A tryptophan sits between a histidine and a phenylalanine in the site we are designing against, at the start of a loop in a bacterial protein annotated as a possible NADPH dehydrogenase. The structures and binding changes that follow are all predictions, not measurements.

The target: MKKVLVISGHPDLENSTANKAIIESLTKKMPEITIHRLDKAIKNDNFDIEKEQEQLLQYDTYVFVSPFHWFYCSSLMKKWIDNVFSESFFQGGKIKGKNIVFSFTTGAPAEIYSHDGLLKHTVEELTLAISSIALYTGMNKLGYVVSNDMNFCTKEHGNERLQEVLKKAEKHADKIIELVK

The starting binder, a 93-residue minibinder: SKARVRLLDKARKALGAVRKMGDDNSPADAERLRRDVERMLAESAGDPDAAKYRELLRQVLAAIAQGKTKQEFQNIVTEYMVEHFPEILPNRG

Predicted structure:
Amino acid sequence: MKKVLVISGHPDLENSTANKAIIESLTKKMPEITIHRLDKAIKNDNFDIEKEQEQLLQYDTYVFVSPFHWFYCSSLMKKWIDNVFSESFFQGGKIKGKNIVFSFTTGAPAEIYSHDGLLKHTVEELTLAISSIALYTGMNKLGYVVSNDMNFCTKEHGNERLQEVLKKAEKHADKIIELVK
Amino acid sequence: SKARVRLLDKARKALGAVRKMGDDNSPADAERLRRDVERMLAESAGDPDAAKYRELLRQVLAAIAQGKTKQEFQNIVTEYMVEHFPEILPNRG
């Protein structure tokens, strides 16, 4: 059975509606997965690089879960990648052949992230640089999962909008599970 | 604020109405959209915070009358959303 590690890059997962709902749906539906919260792993602006690398080696499949910040993953996830995916770590093929899934949430509607929309590009096209990590390290990219229009204001939105976001998060988690199982 | 959240939700519903159109831009779909948008316009008439939202809806009605496409309606609504609710954009770290 393939071991799955979900890496959550949200800088404050506890106060996220969409990212938290996706993570909760994943653990409920696939309880054998491990959730690694980067917002808890970071200490004094640093990661324990050796510990992070040792954890990565125990798993067969990674799922990167991040909000869409400035057309990329969160700065927290970027910092983790830069420090943990060192050349000495991936040399010798230690992660070659492992699987990876990229997961993004946006606040704006899907219609702006299209060739005829306001931004002229899909989320996947705008994040090609992160998927190149799979190519460069020899991992297998299993796919991208994107959910749009996930904006939620805890103090202002009512239950109807919450249920809409939770339903989309559950479907998002289903797509991730289909890719990794 | 509750007014901003309410208006964003209204814009989201207007976009949802456009999504129901087929990509062939059939006259039947355009007429259904016109009726939905006129209903939304009427429902917002007494809301003093919704002036810009009503302007959006009138722009959609004008575009329907001009024979514009589903894609053009989507762009009208999403431009309004981006202009008035920048908090949904990825420019926040």
């Amino acid at each position: 059975m393939k071991k799955v590690l979900v890496i959550s890059g949200h800088p404050d997962l506890e106060n996220s509606t969409a990212n938290k709902a996706i993570i909760e749906s994943l653990t409920k539906k696939m309880p054998e997965i491990t959730i690694h919260r980067l917002d808890k792993a970071i200490k004094n602006d640093n990661f324990d690089i050796e510990k992070e690398q040792e954890q990565l080696l125990q798993y067969d499949t990674y799922v990167f879960v991040s909000p869409f910040h400035w057309f990329y993953c969160s700065s927290l996830m970027k910092k983790w990648i830069d420090n943990v995916f060192s050349e000495s770590f991936f040399q010798g093929g230690k992660i070659k052949g492992k699987n990876i899934v990229f997961s993004f949430t946006t606040g704006a509607p899907a219609e702006i992230y299209s060739h005829d929309g306001l931004l002229k590009h899909t989320v996947e096209e705008l994040t090609l640089a992160i998927s190149s990590i799979a190519l460069y390290t020899g991992m297998n990219k299993l796919g991208y999962v994107v959910s749009n229009d996930m904006n939620f204001c805890t103090k202002e939105h009512g239950n109807e909008r919450l249920q809409e976001v939770l339903k989309k998060a559950e479907k998002h988690a289903d797509k991730i599970i289909e890719l990794v199982k | 604020s509750k007014a901003r959240v309410r208006l964003l939700d209204k814009a989201r519903k207007a976009l949802g109405a456009v999504r129901k159109m087929g990509d062939d831009n059939s006259p039947a779909d355009a007429e259904r959209l016109r009726r939905d948008v006129e209903r939304m316009l009427a429902e917002s008439a007494g809301d003093p915070d919704a002036a810009k939202y009503r302007e959006l809806l009138r722009q959609v009605l004008a575009a329907i009358a001009q024979g514009k496409t589903k894609q053009e309606f989507q762009n009208i609504v999403t431009e309004y959303m981006v202009e008035h609710f920048p908090e949904i954009l990825p420019n926040r770290g």

The tryptophan is target W70, and the binder's C-terminal tail lies against it. The binder's first and fourth helices also touch the target. Mutations are always in the binder, and each mutant is compared with the current lead, initially the starting design.

Problem: Is R92N likely to strengthen binding?

Solution: No, it is probably neutral. Binder R92, in the tail, only grazes target H69 and W70, and asparagine just brushes H69. The arginine seems to have had little to lose, and the lead is unchanged.

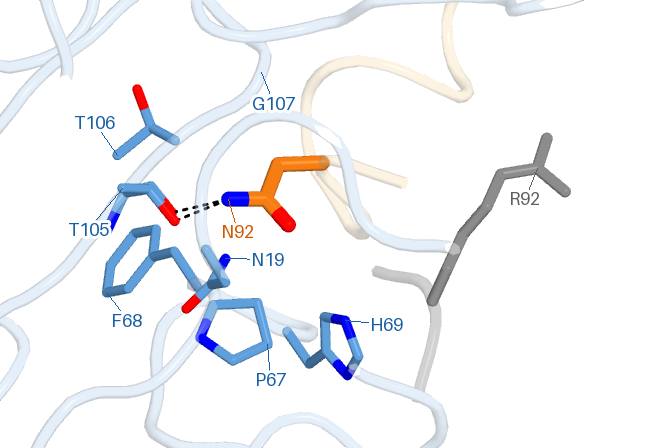
R92N near target H69 and T105, with the old binder laid onto the new pose; in close-ups the old side chain is gray, the new one orange and target residues blue. Throughout, dashed lines are the polar contacts of just the one model drawn; the text counts only contacts that most of the models share.

Problem: If the binder carried R12N, would its predicted binding get stronger?

Solution: No, it would weaken sharply. On the first helix, R12 forms a salt bridge with target D149 and rests against R161 despite their like charges. Short, neutral asparagine cannot make that bridge, which may be why the mutant has no reliable docked position. R12 stays.

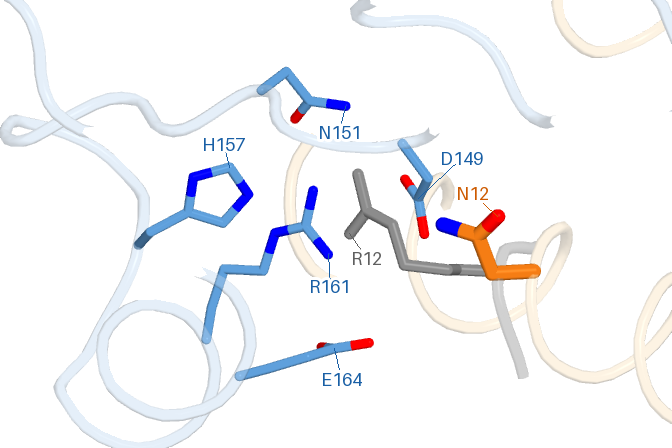
R12N with target D149, R161 and E164.

Problem: Say whether R12L+N75E raises predicted binding.

Solution: It doesn't; it lowers it greatly, and the binder cannot be placed with confidence. Leucine offers no charge to target D149. Glutamate replaces a fourth-helix asparagine that hydrogen-bonds to the backbone of target D116, bringing acid near acid. Losing R12 could suffice, so N75E cannot be judged separately. Both are dropped.

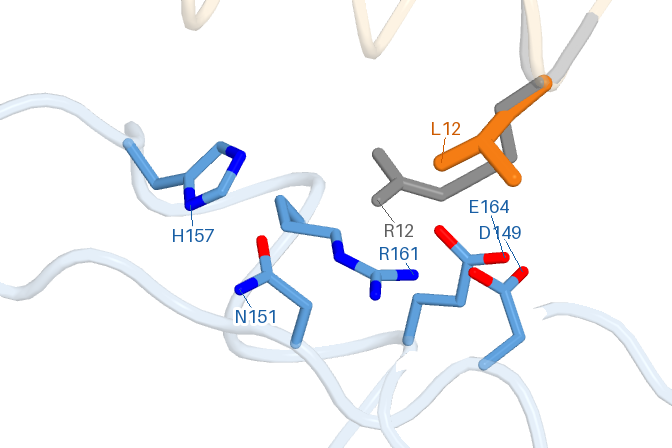
R12L near target D149 and R161, with the mutant laid onto the earlier design's pose.

Problem: Is the R12E+G93T mutant expected to hold onto the target as well as before?

Solution: No, it should hold on less well, and its pose is uncertain. Terminal G93 only skims target H69, so the likelier cause is trading R12's salt bridge for a negative charge near target D149. Neither mutation is kept.

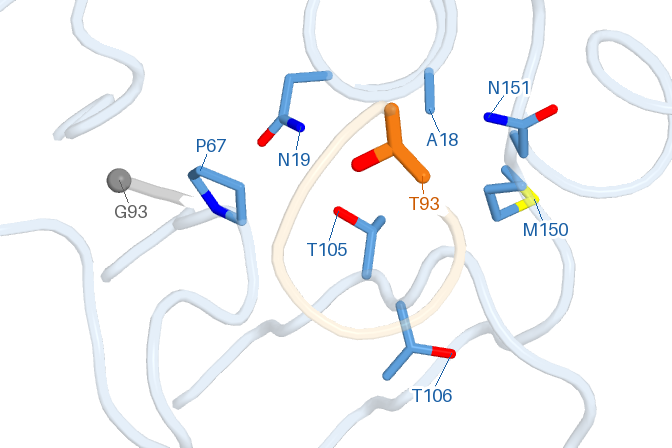
G93T near target N19, T105 and N151, with the mutant laid onto the earlier design's pose.

Problem: Is P90F likely to strengthen binding?

Solution: Yes, likely. Binder P90, in the short fifth helix, touches target F68 and F71 and makes a backbone hydrogen bond with W70. Phenylalanine instead lies against W70 itself, while binder R12 gains a hydrogen bond to target N151. An aromatic ring plausibly suits this aromatic patch, though other contacts are lost. The mutant becomes the current lead.

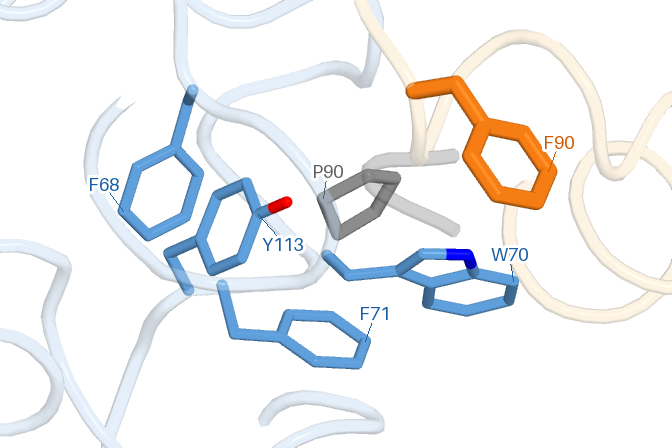
P90F with target F68, W70 and F71.

Problem: If the binder carried I88W+G93N, would its predicted binding get stronger?

Solution: Yes, it would. Binder I88 lies along target G107 and A108, whereas the larger tryptophan reaches N151 and C153, and binder L89 takes up backbone bonding with G107 and A108. At the terminus, glycine offers only backbone bonds; asparagine settles against target P67, T105 and T106 and hydrogen-bonds to T105. Either mutation could explain the gain, and both join the lead.

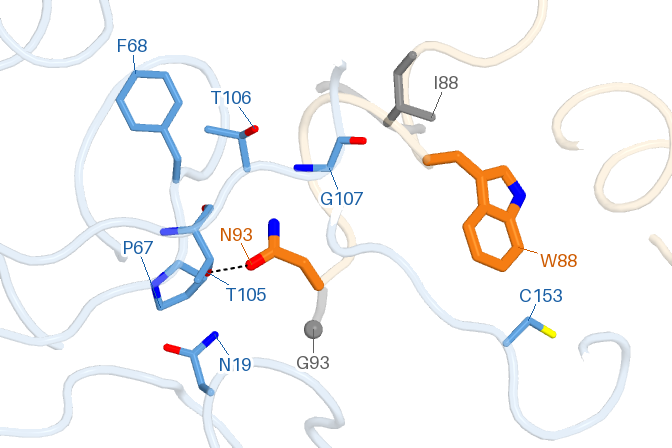
G93N and I88W with target P67, T105, T106 and C153.

Problem: Say whether D9E+V82I raises predicted binding.

Solution: It doesn't; it lowers it. On the first helix, glutamate keeps aspartate's hydrogen bond to target H157. On the fourth, isoleucine touches target I112 where valine touched L118. These mild changes don't clearly explain the drop, although binder F90 also loses contact with target A108 and its backbone bond to W70. The lead stands.

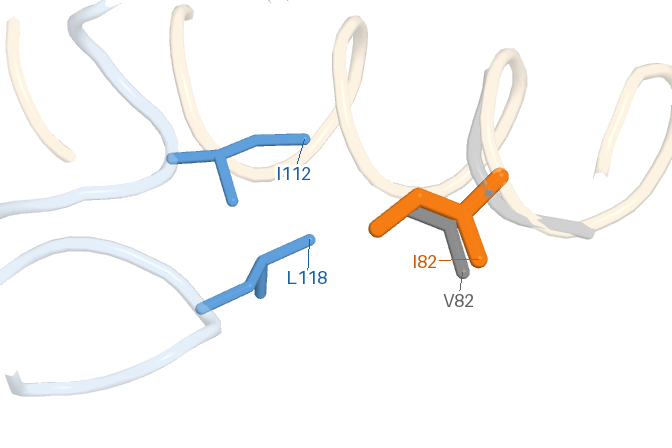
V82I with target I112 and L118.

Problem: Is the F90L+R92Q mutant expected to hold onto the target as well as before?

Solution: Yes, and even better. Leucine keeps phenylalanine's contacts with target W70 and F71, though not A108. Where R92 only skirts the target, glutamine nestles against P67 and T105 through G107, hydrogen-bonding to N19, T105 and N151 while its backbone bonds to F68 and H69. An amide both donates and accepts hydrogen bonds, so it looks the likelier contributor in this polar pocket, though it is not tested alone. Both mutations carry forward.

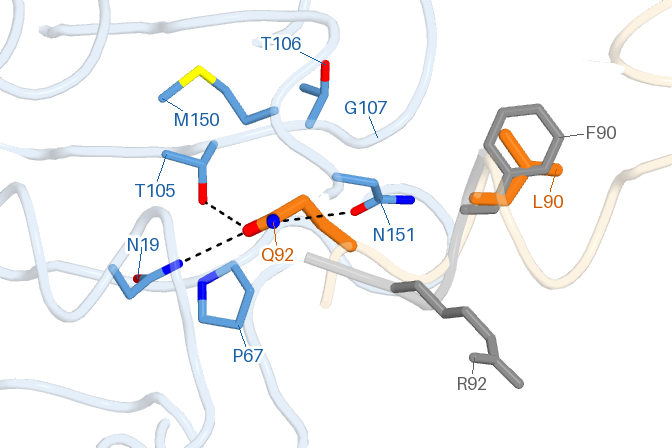
R92Q and F90L with target N19, T105 and N151.

Problem: Is L90F+N91H likely to strengthen binding?

Solution: Yes, likely. The restored phenylalanine keeps leucine's contacts with target W70 and F71 and extends to Y113 and L119, apparently filling the hydrophobic patch more fully. Next door, histidine hydrogen-bonds to target H69 just as asparagine did. The contacts point toward F90 without isolating it, and the pair enters the current lead.

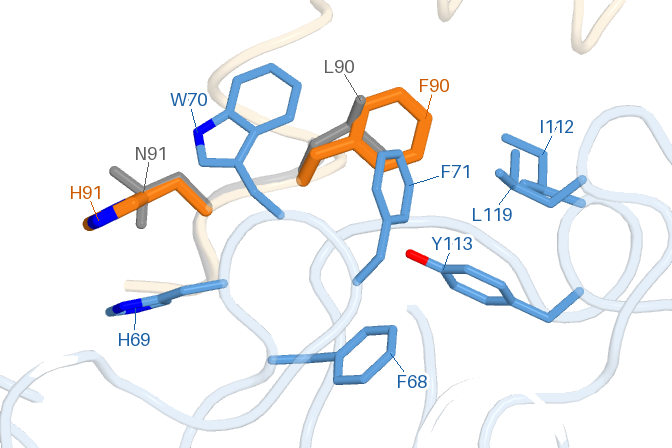
L90F and N91H with target H69, W70, F71, Y113 and L119.

Problem: If the binder carried F90E, would its predicted binding get stronger?

Solution: No, it would weaken instead. Glutamate stays on target W70 but loses F71, Y113 and L119, and binder L89 loses its backbone bonds to target G107 and A108. A carboxylate is probably a poor match for such a greasy surface. F90 stays.

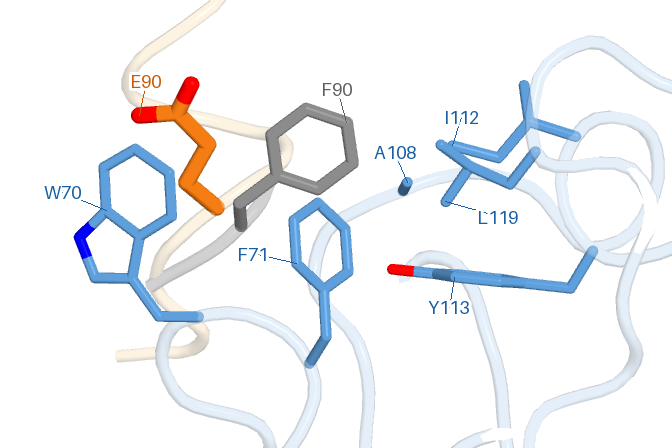
F90E with target W70, F71, Y113 and L119.

Problem: Say whether F90M+Q92F raises predicted binding.

Solution: It doesn't; it lowers it steeply. Methionine touches target W70 and F71 but misses Y113 and L119. Phenylalanine occupies glutamine's pocket without its side-chain hydrogen bonds to target N19, T105 and N151. The lead that had leucine at 90 also missed Y113 and L119, so I suspect the lost hydrogen bonds most, though the two effects can't be separated. Neither mutation is kept.

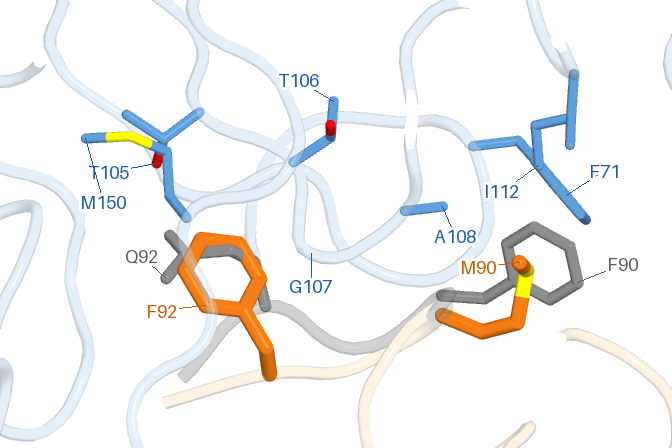
Q92F and F90M with target F71, T105, G107 and M150.

Problem: Is the N75D mutant expected to hold onto the target as well as before?

Solution: Yes, about as well. Aspartate gives up asparagine's hydrogen bond to the backbone of target D116 and hardly meets that residue. The bond seems to matter little, and the lead keeps N75.

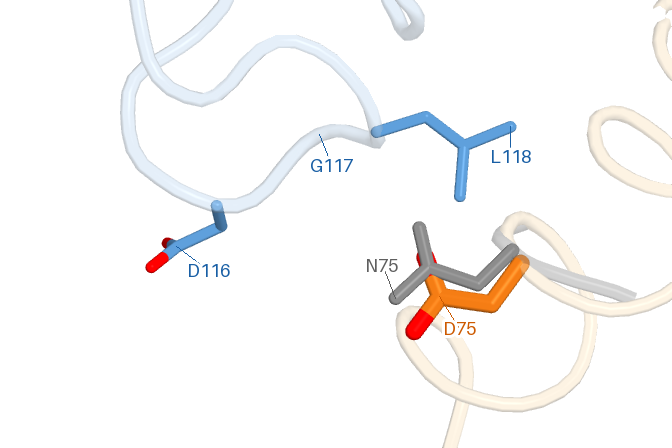
N75D with target D116, G117 and L118.

Problem: Is T78Q+F90T likely to strengthen binding?

Solution: No, it probably weakens it a great deal. On the fourth helix, glutamine keeps threonine's contact with target I112 and adds G117 and L118, with a hydrogen bond to the L118 backbone, but binder Q74 and N75 lose contacts. Threonine at 90 holds only W70. Vacating the hydrophobic patch is a plausible cause, though T78Q may contribute. Both are discarded.

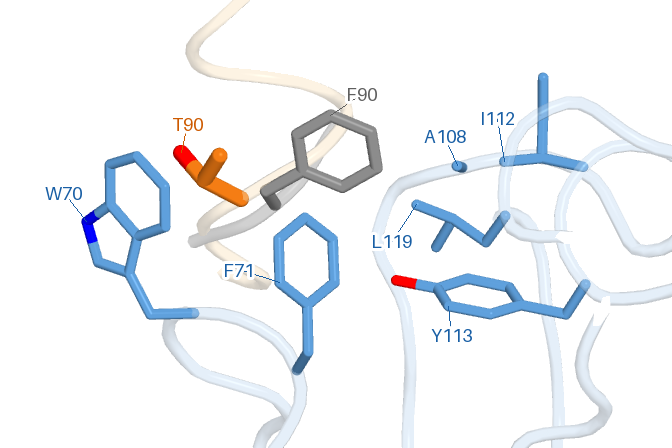
F90T with target W70, F71, Y113 and L119.

Problem: If the binder carried R19T+N93D, would its predicted binding get stronger?

Solution: No, it would be much weaker. On the first helix, R19's salt bridge with target E111 gives way to a hydrogen bond from threonine. Aspartate at 93 keeps asparagine's bonds to target H10 and F152 but loses N151, and binder W88 slips off target C153 and H157. Either mutation could be responsible, and the lead is unchanged.

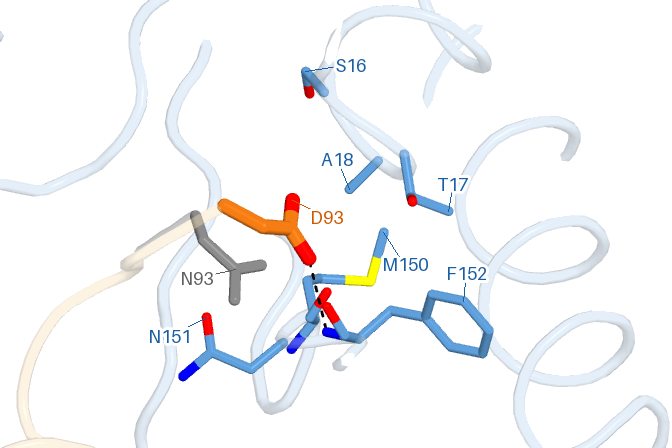
N93D with target S16, N151 and F152.

Problem: Say whether K2S+Q92D raises predicted binding.

Solution: It doesn't; it lowers it. Near the N-terminus, serine hydrogen-bonds to target E156, which lysine leaned against. Aspartate at 92 keeps a hydrogen bond to target N151 but loses those to N19 and T105. It may be too short for the pocket and, unlike glutamine, its side chain cannot donate hydrogen bonds. K2S may share the blame, and both are dropped.

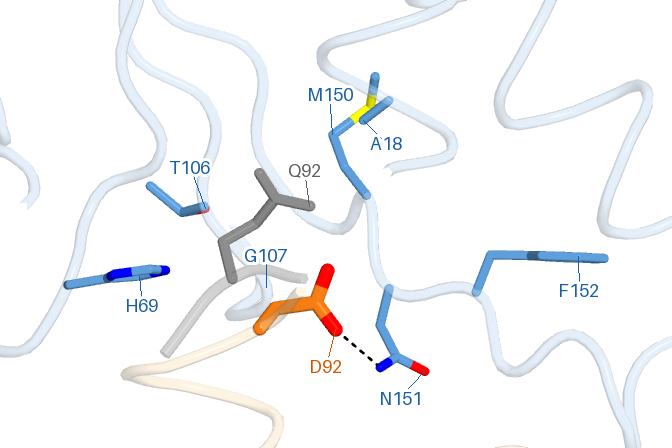
Q92D with target H69, G107 and N151.

Problem: Is the Q71N+L89M mutant expected to hold onto the target as well as before?

Solution: Yes, about as well. Binder Q71, on the fourth helix, hydrogen-bonds to the backbone of target D116, which the shorter asparagine scarcely reaches. Methionine keeps leucine's packing and backbone bond with target A108 but not the bond to G107. Both losses appear tolerable, and the lead stands.

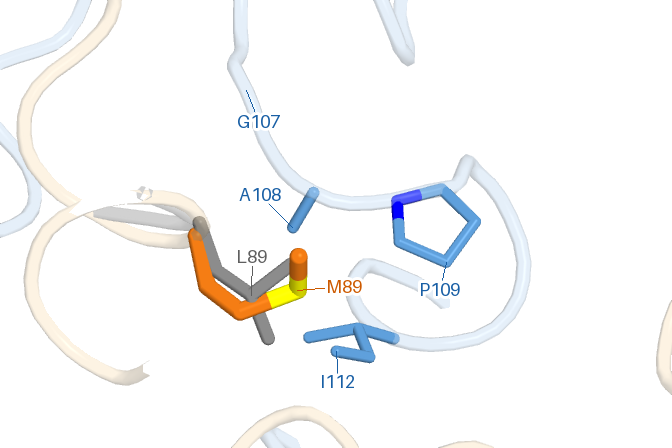
L89M with target G107 and A108.

Problem: Is Q71K+W88I likely to strengthen binding?

Solution: No, it probably weakens it. Lysine trades glutamine's hydrogen bond for a salt bridge with target D116. Isoleucine falls back to target G107 and A108, abandoning tryptophan's hold on N151, C153 and H157. Together with the earlier I88W+G93N gain, this suggests that the large ring matters, though neither mutant isolates it. The lead keeps Q71 and W88.

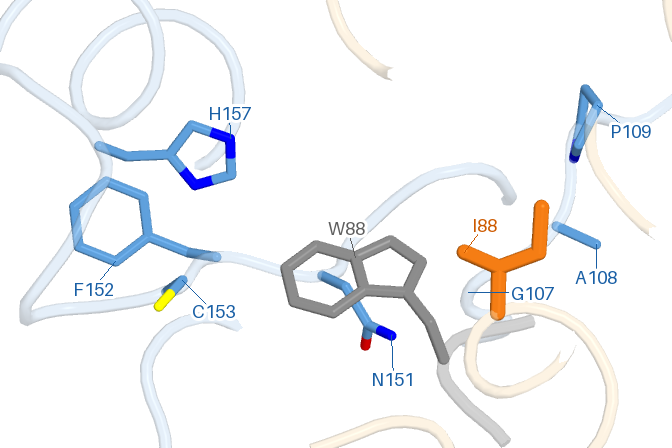
W88I with target A108, N151, C153 and H157.

Problem: If the binder carried Q71M+F90Y, would its predicted binding get stronger?

Solution: No, it would weaken instead. Methionine still touches target D116 but loses glutamine's hydrogen bond. Tyrosine keeps target W70 and loses F71, Y113 and L119, perhaps because its hydroxyl fits poorly there. Q71N lost the same hydrogen bond with little effect, making tyrosine the likelier cause. Neither mutation is kept.

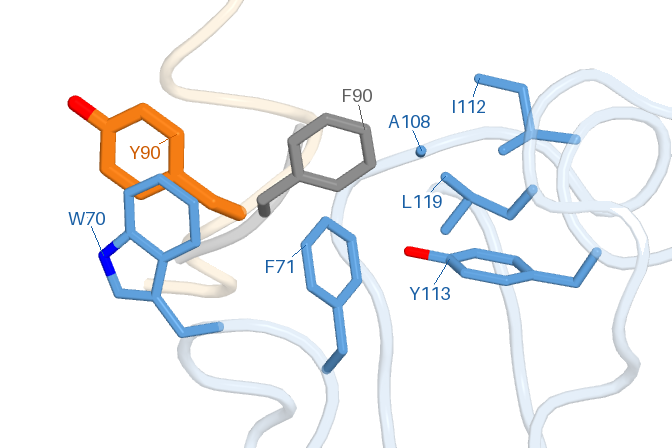
F90Y with target W70, F71, Y113 and L119.

The best design is therefore the lead made by L90F+N91H, which differs from the start by I88W+P90F+N91H+R92Q+G93N. It is predicted to bind far better, with a confidently modelled interface.

The final sequence: SKARVRLLDKARKALGAVRKMGDDNSPADAERLRRDVERMLAESAGDPDAAKYRELLRQVLAAIAQGKTKQEFQNIVTEYMVEHFPEWLFHQN

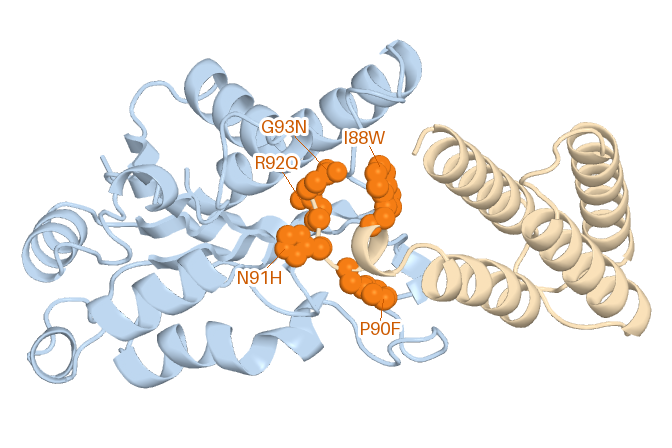
The final complex, with the target pale blue, the binder pale orange and side chains that differ from the start as orange spheres.

So what does this target want? The predictions favor an arginine at binder position 12, paired with target D149 and, in the final design, E164. They favor phenylalanine at 90, against target W70, F71, Y113 and L119. These two positions have support from single mutations.

Paired mutations give less certain support to glutamine at 92 in the polar pocket of target N19, T105 and N151, tryptophan at 88 against target N151, C153 and H157, and arginine at 19 beside target E111. Histidine at 91 and asparagine at 93 add hydrogen bonds, though their own contributions are unknown. Binder positions 71, 75 and 89 seem to tolerate similar side chains.

The predictions argue against removing R12, placing a charged or polar side chain at 90, or putting an acid or an aromatic ring at 92. They favor a binder anchored by a salt bridge from its first helix, with a tail that offers rings to the hydrophobic surface and a glutamine to the polar pocket.